Designing a nanobody against a UbiC transcription regulator-associated domain

The target is a UbiC transcription regulator-associated domain-containing protein from Actinomycetes.

Target sequence: MLRVTRVRLVEAEPIAIERLELPAALMPGLRPADMETGNFYQLLRERHDIHVAEATQTLEPSVTDPEQADLLDVPPYFPIMCVERTTQDTAGRTIEHARSVYRGDRYRITSKLHFDHTSG

Starting nanobody, numbered sequentially like the target: QVQLVESGGGLVQAGGSLRLACIASGRSSGLLMNAWFRQAPGKEREFVAAIDRLDDETYYGESVKGRFTISRDNAKNTVYLQMNRLKPEDTAVYFCAASNDAWFDTTYPEDYRFWGQGTQVTVSS

Computed backbone of the complex, before any changes:
């Protein structure tokens, strides 16, 4: 398992700390540039024939600890969103385990809810 | 902008010691990996040492292992390279580097985003 930690920068401002664990044997030759935001799963499909099937994601609000506050350049006990995700491919192999911490003022989830009056 | 400035280079006799410092200024809070590379005339840039800010894990090139020690002082935003038992082969320009990634392979210069201008170390016999 490869362990990678990244501080995400937007216009030189740190907005997130990401910790990834990746199976090296399934994805040889990864470089930091390959982990640029947007299309990691597409890269896995195209370069390594890895097809993502499902993921479980947990979101939990919290506040920074001292190291997180230092890395994100924010005050102590600053609001954050902790996101943990485990992703499996179509063969049932775990291909990514990610723990990310986002500045709370830089993270939003929008959901539409549909209510079925005939059930439950 | 992050700025890295090296200091502590100079002329020293073989068997001697030097301590290099790399001082980070500007917005350095997101830097996770600090490293030293060196370049002798006519040669490619060689990995010397690296330190992971998160758990203080250290990495060394084979030619310097056991003689050089990398360390950091977060309060001063400074990374040090203690060079002991210096040899004429250690003669080079030493560069400080940094990245906002802590990657499993620390030895590739291409993976470091920020670089100092270098400091000359000359080891005479």
């Amino acid at each position: 398992m490869l362990r990678v930690t990244r501080v995400r920068l937007v216009e030189a401002e740190p907005i997130a700390i990401e910790r990834l664990e990746l199976p090296a044997a399934l994805m040889p030759g990864l470089r930091p540039a390959d982990m640029e935001t947007g299309n990691f799963y597409q890269l896995l499909r195209e370069r390594h024939d890895i097809h993502v099937a499902e993921a479980t994601q947990t979101l939990e609000p919290s506040v920074t600890d001292p190291e997180q506050a230092d890395l994100l350049d924010v005050p102590p006990y600053f609001p954050i969103m902790c996101v943990e995700r485990t992703t499996q491919d179509t063969a049932g192999r775990t291909i990514e385990h990610a723990r990310s911490v986002y500045r709370g003022d830089r993270y939003r989830i929008t959901s539409k809810l549909h209510f079925d009056h005939t059930s439950g | 902008q992050v700025q890295l400035v090296e200091s502590g280079g100079g002329l020293v006799q073989a068997g001697g010691s030097l301590r290099l410092a790399c001082i980070a200024s500007g917005r350095s809070s997101g830097l996770l990996m600090n490293a030293w590379f060196r370049q002798a005339p006519g040669k490619e840039r060689e990995f010397v040492a690296a330190i992971d800010r998160l758990d203080d894990e250290t990495y060394y090139g084979e030619s310097v292992k056991g003689r050089f020690t990398i360390s950091r002082d977060n309060a001063k935003n400074t990374v040090y390279l203690q060079m002991n038992r210096l040899k004429p082969e250690d003669t080079a320009v030493y560069f400080c580097a940094a990245s906002n990634d802590a990657w499993f392979d620390t030895t590739y210069p291409e993976d470091y985003r920020f670089w100092g201008q270098g400091t000359q170390v000359t080891v005479s016999s």

All structures and outcomes here are computed predictions, untested by experiment.

Problem: What does the nanobody substitution S29N do to affinity for the target?

Solution: It is predicted to raise it. In CDR1, S29 only rests against target D73. Asparagine keeps that contact and hydrogen-bonds to both the backbone and side chain of target D70, probably because its amide reaches farther than serine's hydroxyl. This mutant becomes the baseline, the design to beat.

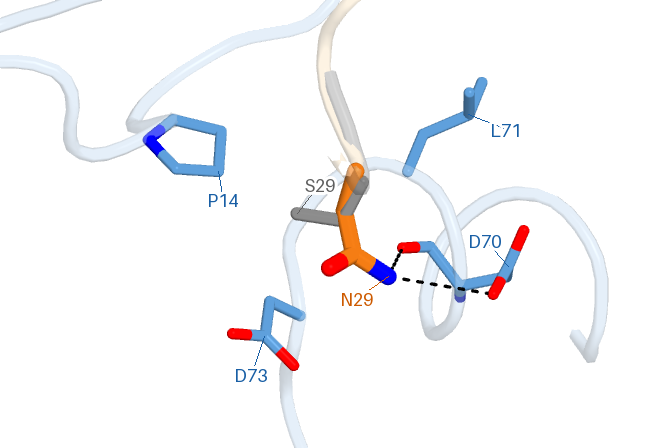
S29N near target D70 and D73, with the old side chain gray, the new one orange and target residues blue. Each close-up shows one of several predicted models, with close polar atoms joined by dashes; only those that persist from model to model count as bonds in the text.

Problem: Could L32R, N100E, D111N and F114L together weaken the interaction?

Solution: Yes, the predicted loss is large, and no reliable complex emerges. In the baseline, L32 of CDR1 lies on the target's T5–V7 strand, while N100 and F114 of CDR3 touch target L9. Two new charges may suit this largely nonpolar surface poorly, and D111N removes the charge that pairs with target R31.

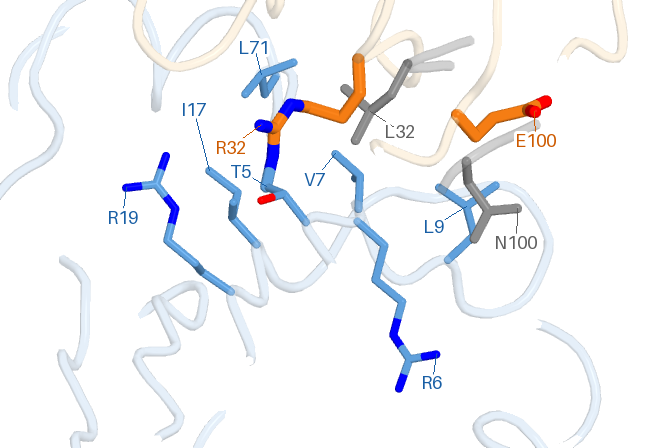
L32R and N100E with target T5, R6, V7 and L9.

Problem: What's the verdict on R27K, F104K, D111E and R113G?

Solution: Unfavourable, with much weaker predicted binding. In CDR1, lysine loses R27's salt bridges to target E13 and D73. In CDR3, K104 gives up phenylalanine's packing on target L2 and V4, and G113 cannot pair with target E36. E111 keeps the bridge to target R31, so the other substitutions are likelier culprits.

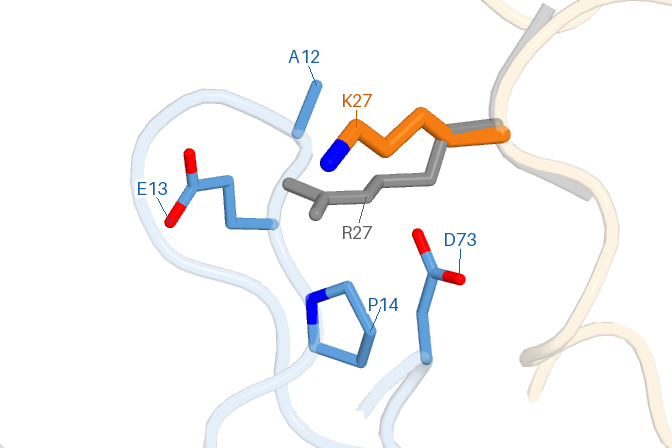
R27K beside target A12, E13, P14 and D73.

Problem: What happens to affinity with W103Y?

Solution: The prediction is that it falls. This CDR3 tryptophan spans target V4, L30, R31, P32 and M35. Tyrosine loses L30 and M35, suggesting that its smaller ring and polar hydroxyl fit this greasy patch less well.

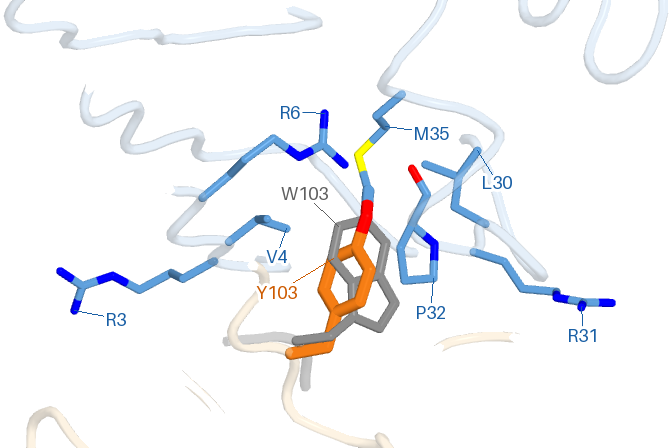
W103Y among target V4, L30, R31, P32 and M35.

Problem: Which binds more strongly, the baseline or a mutant with G30Y, L32D, N100R and R113L?

Solution: The baseline, by a wide predicted margin. The mutant has no dependable placement. It puts charges at nanobody positions 32 and 100, both beside target V7, adds a ring where G30 grazes target V7 and L71, and removes the partner of target E36. Any of these could contribute.

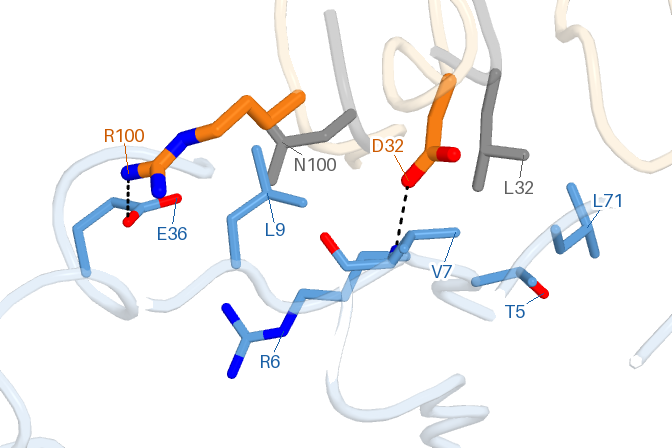
N100R and L32D with target T5, V7, L9 and E36.

Problem: Do G30S, L54K, A102T and D111G compromise recognition of the target?

Solution: Yes, severely, according to the prediction. S30 gains contact with target V7, and T102 keeps alanine's backbone hydrogen bond to target T5 while adding another. But K54 in CDR2 loses leucine's packing on T5, and G111 abandons target R31 and P32. These losses plausibly outweigh the gains.

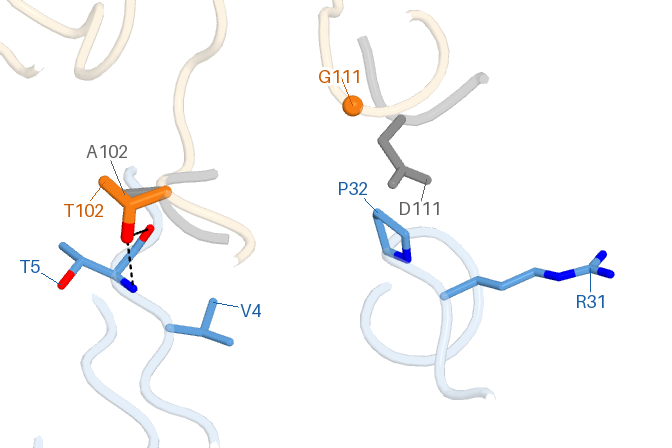
A102T and D111G near target T5, R31 and P32.

Problem: How do R53H and D105Y affect affinity?

Solution: They are predicted to reduce it sharply, leaving no trustworthy complex. R53 in CDR2 forms a salt bridge with target D70, which a shorter, mostly neutral histidine is unlikely to sustain. D105 in CDR3 only brushes target R31, but tyrosine adds considerable bulk there. The two effects cannot be separated.

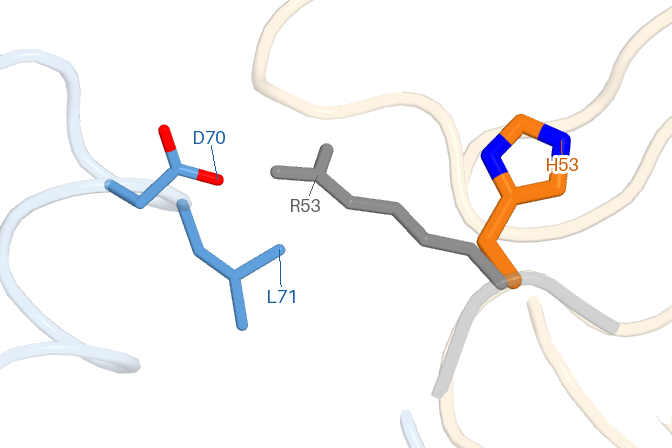
R53H beside target D70 and L71.

Problem: Could D105N alone weaken the interaction?

Solution: Yes, weaker binding is expected. Asparagine loses the faint contact with target R31, and neighbouring F104 slips off target V4. Aspartate may attract R31 from a distance or help shape CDR3, but the contacts do not settle this.

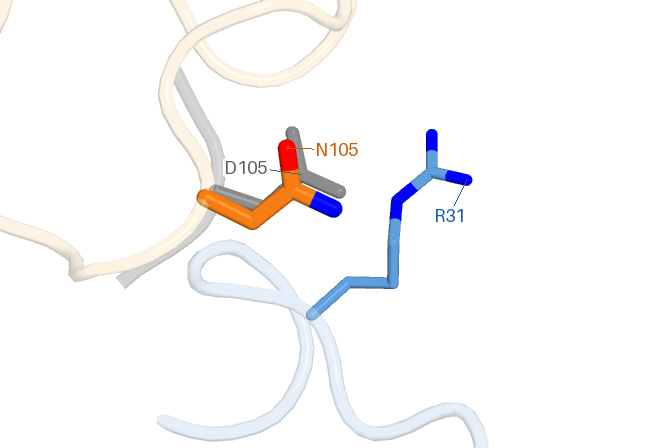
D105N near target R31.

Problem: What's the verdict on G30H with L32F?

Solution: Strongly unfavourable: the prediction yields no convincing bound arrangement. Both substitutions put rings into CDR1 where glycine and leucine lie near target V7, so crowding is a possible cause.

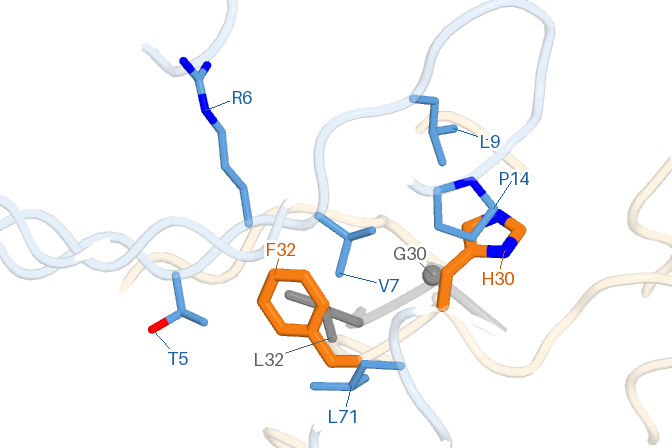
L32F and G30H with target T5, R6, V7 and L71.

Problem: What do L54V, N100V, W103A and R113Y do to affinity?

Solution: They lower predicted affinity greatly. V54 still touches target T5, and V100 keeps the backbone pairing with target V7, though it loses asparagine's additional hydrogen bond. Alanine largely vacates the patch that W103 covers, and Y113 loses the salt bridge to target E36. F104 picks up target L30 and M35, apparently too little to compensate.

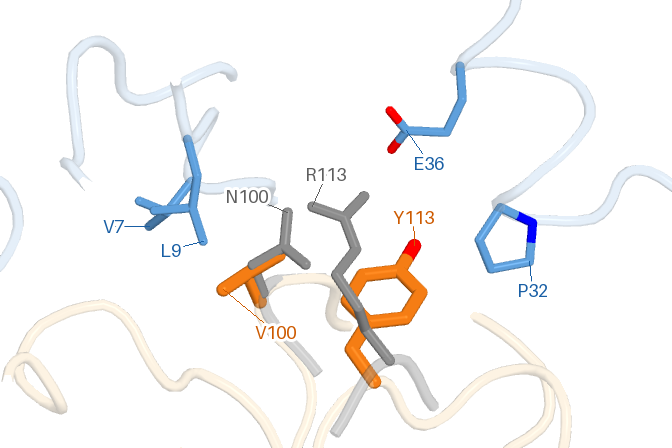
N100V and R113Y near target V7, L9, P32 and E36.

Problem: Rank L54F, D101E, F104I and D111Q, taken together, against the baseline: which binds more strongly?

Solution: The baseline is predicted to be far stronger. F54 stays on target T5, but I104 loses target V4. In CDR3, E101 loses aspartate's salt bridge to target R6 while remaining near the like-charged target E36. Q111 still touches target P32 but cannot form a salt bridge with R31.

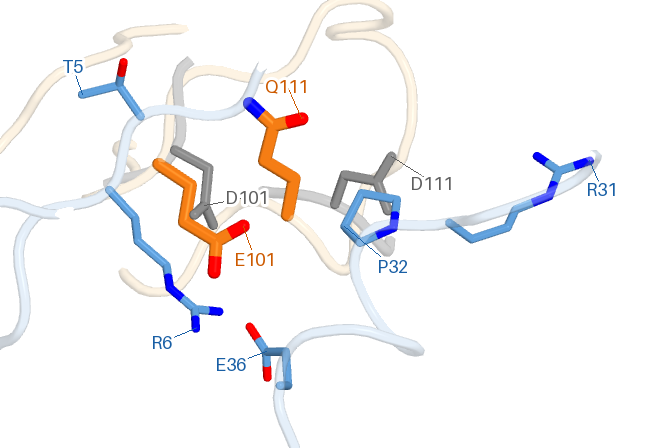
D101E and D111Q near target R6, R31, P32 and E36.

Problem: Do R53K and N100H compromise recognition?

Solution: No, predicted recognition improves. Lysine preserves the salt bridge to target D70. Histidine keeps the backbone pairing with target V7 and the packing on L9, though it gives up the other V7 contacts. Nanobody L32 and L54 gain target L71 and E67 respectively, while R27 leaves target E13 and P14. This mixed exchange does not clearly explain the gain. Both substitutions enter the baseline.

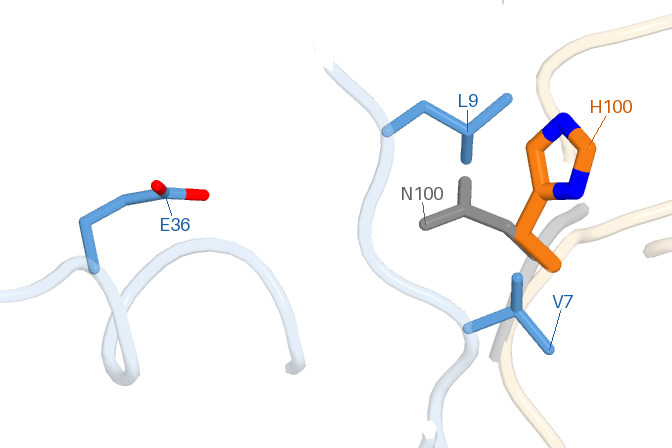
N100H beside target V7, L9 and E36.

Problem: What do N29T and D101N do to affinity?

Solution: They reduce it greatly in the prediction. Threonine touches target P14 and D73 but forfeits both hydrogen bonds to target D70. N101 trades the salt bridge with target R6 for a hydrogen bond to E36, and leaves P32. Given the earlier gain from N29, losing its bonds probably matters, although neither substitution is isolated.

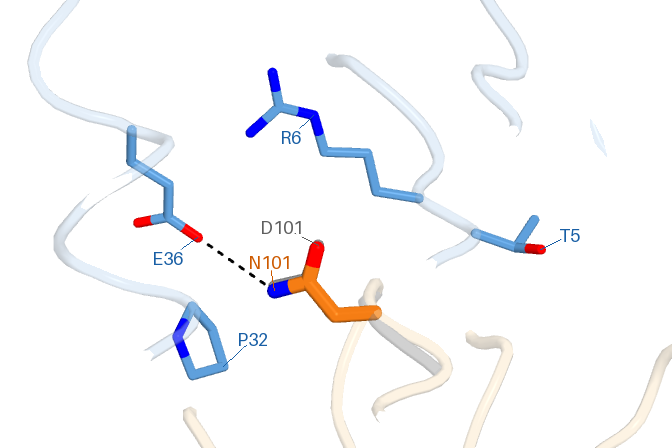
D101N among target T5, R6, P32 and E36.

Problem: Could D52N, E57K, D101I and F104P weaken the interaction?

Solution: Unlikely; they are predicted to strengthen it. CDR2 positions 52 and 57 make no lasting target contact before or after. I101 loses the salt bridge but still packs against target R6 and P32, so nonpolar contact may serve well here. P104 keeps target L2 and loses V4, while W103 extends to L2. No single substitution can claim the credit, and all four join the baseline.

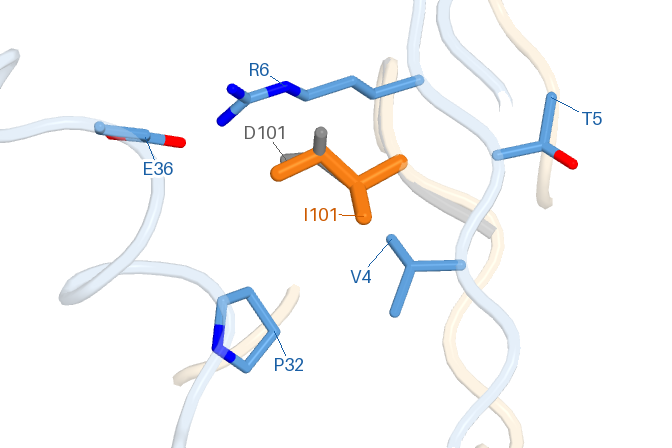
D101I among target V4, R6, P32 and E36.

Problem: What's the verdict on W103M?

Solution: Neutral, with predicted binding about the same. Methionine loses target M35 but retains L2, V4, L30, R31 and P32. Unlike tyrosine in an earlier baseline, it still reaches L30, suggesting that nonpolar coverage matters more than aromaticity. The baseline keeps tryptophan.

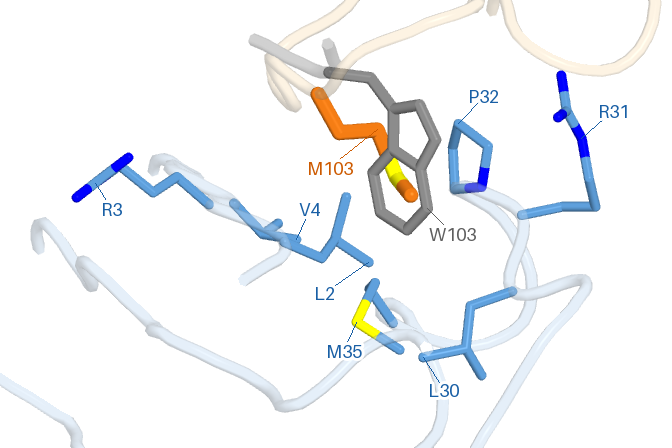
W103M among target L2, V4, L30, P32 and M35.

Problem: What becomes of affinity with L32N, H100K, P104K and D111V?

Solution: Predicted affinity drops steeply, and the complex cannot be placed reliably. Polar or charged groups replace side chains that pack against target V7, L9 and L2, and valine removes the charge facing target R31. Their individual costs are unknown.

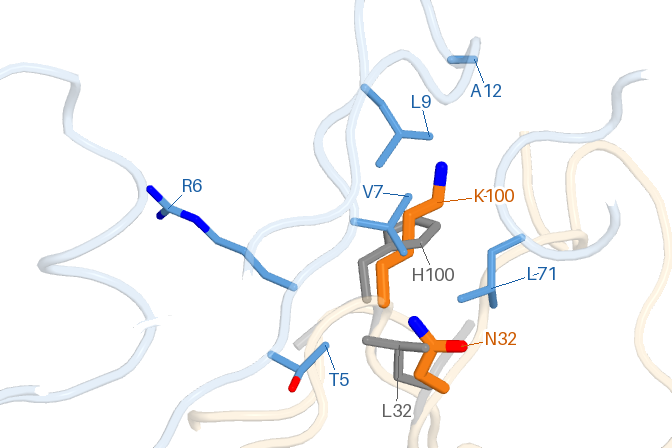
L32N and H100K near target V7, L9 and L71, with the mutant laid onto the earlier design's pose.

Problem: Which binds more strongly, the baseline or a mutant with G30N, L32F, A102Y and E110W?

Solution: The baseline, by a large computed margin. F32 keeps leucine's partners, N30 touches target V7, Y102 retains the backbone bond to target T5 and adds packing, and W110 in CDR3 stays off the target. However, K53 loses target D70 and L71, and N29 loses D73. The added bulk may displace these neighbouring loops.

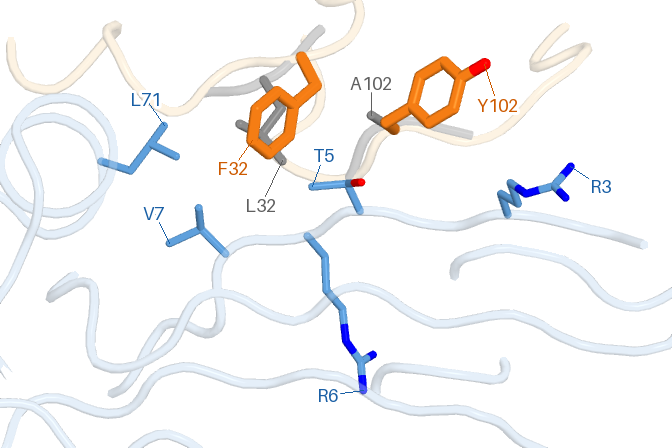
L32F and A102Y near target T5, R6, V7 and L71.

The best design carries S29N, D52N, R53K, E57K, N100H, D101I and F104P. It is predicted to bind far better than the starting nanobody, with a confidently modelled interface.

Final sequence: QVQLVESGGGLVQAGGSLRLACIASGRSNGLLMNAWFRQAPGKEREFVAAINKLDDKTYYGESVKGRFTISRDNAKNTVYLQMNRLKPEDTAVYFCAASHIAWPDTTYPEDYRFWGQGTQVTVSS

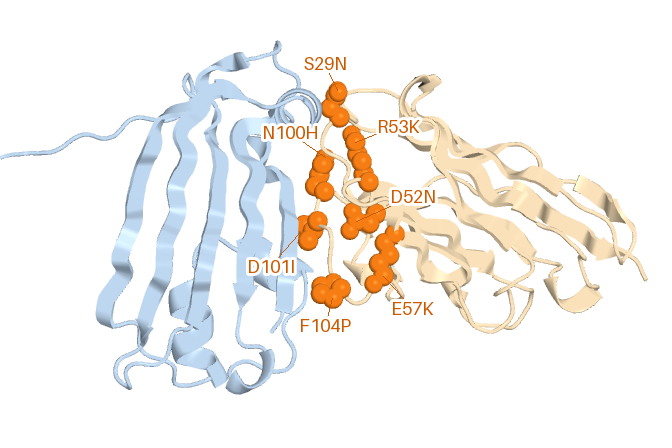
The final complex, with the target pale blue, the nanobody pale orange and side chains that differ from the start as orange spheres.

What does this target want from a binder? The predictions favour CDR3 running along the target's strand, with H100 and A102 making backbone hydrogen bonds to V7 and T5. They favour a large nonpolar side chain at nanobody position 103, tryptophan or methionine, over target V4, L30 and P32. Isoleucine at 101 and proline at 104 fit alongside it, though their support comes only from a combined mutant.

Around the target's acidic residues, the predictions favour asparagine at nanobody position 29 and lysine or arginine at 53, both engaging D70, with R27 paired to D73. The best design also keeps nanobody L32 and L54 against target T5, and D111 against target R31.

The predictions disfavour tyrosine at nanobody position 103 and asparagine at 105. With less certainty, since the evidence comes from combined substitutions, they also argue against replacing G30 or L32, putting a charge at 100 or lysine at 104, and removing the negative charge at 111.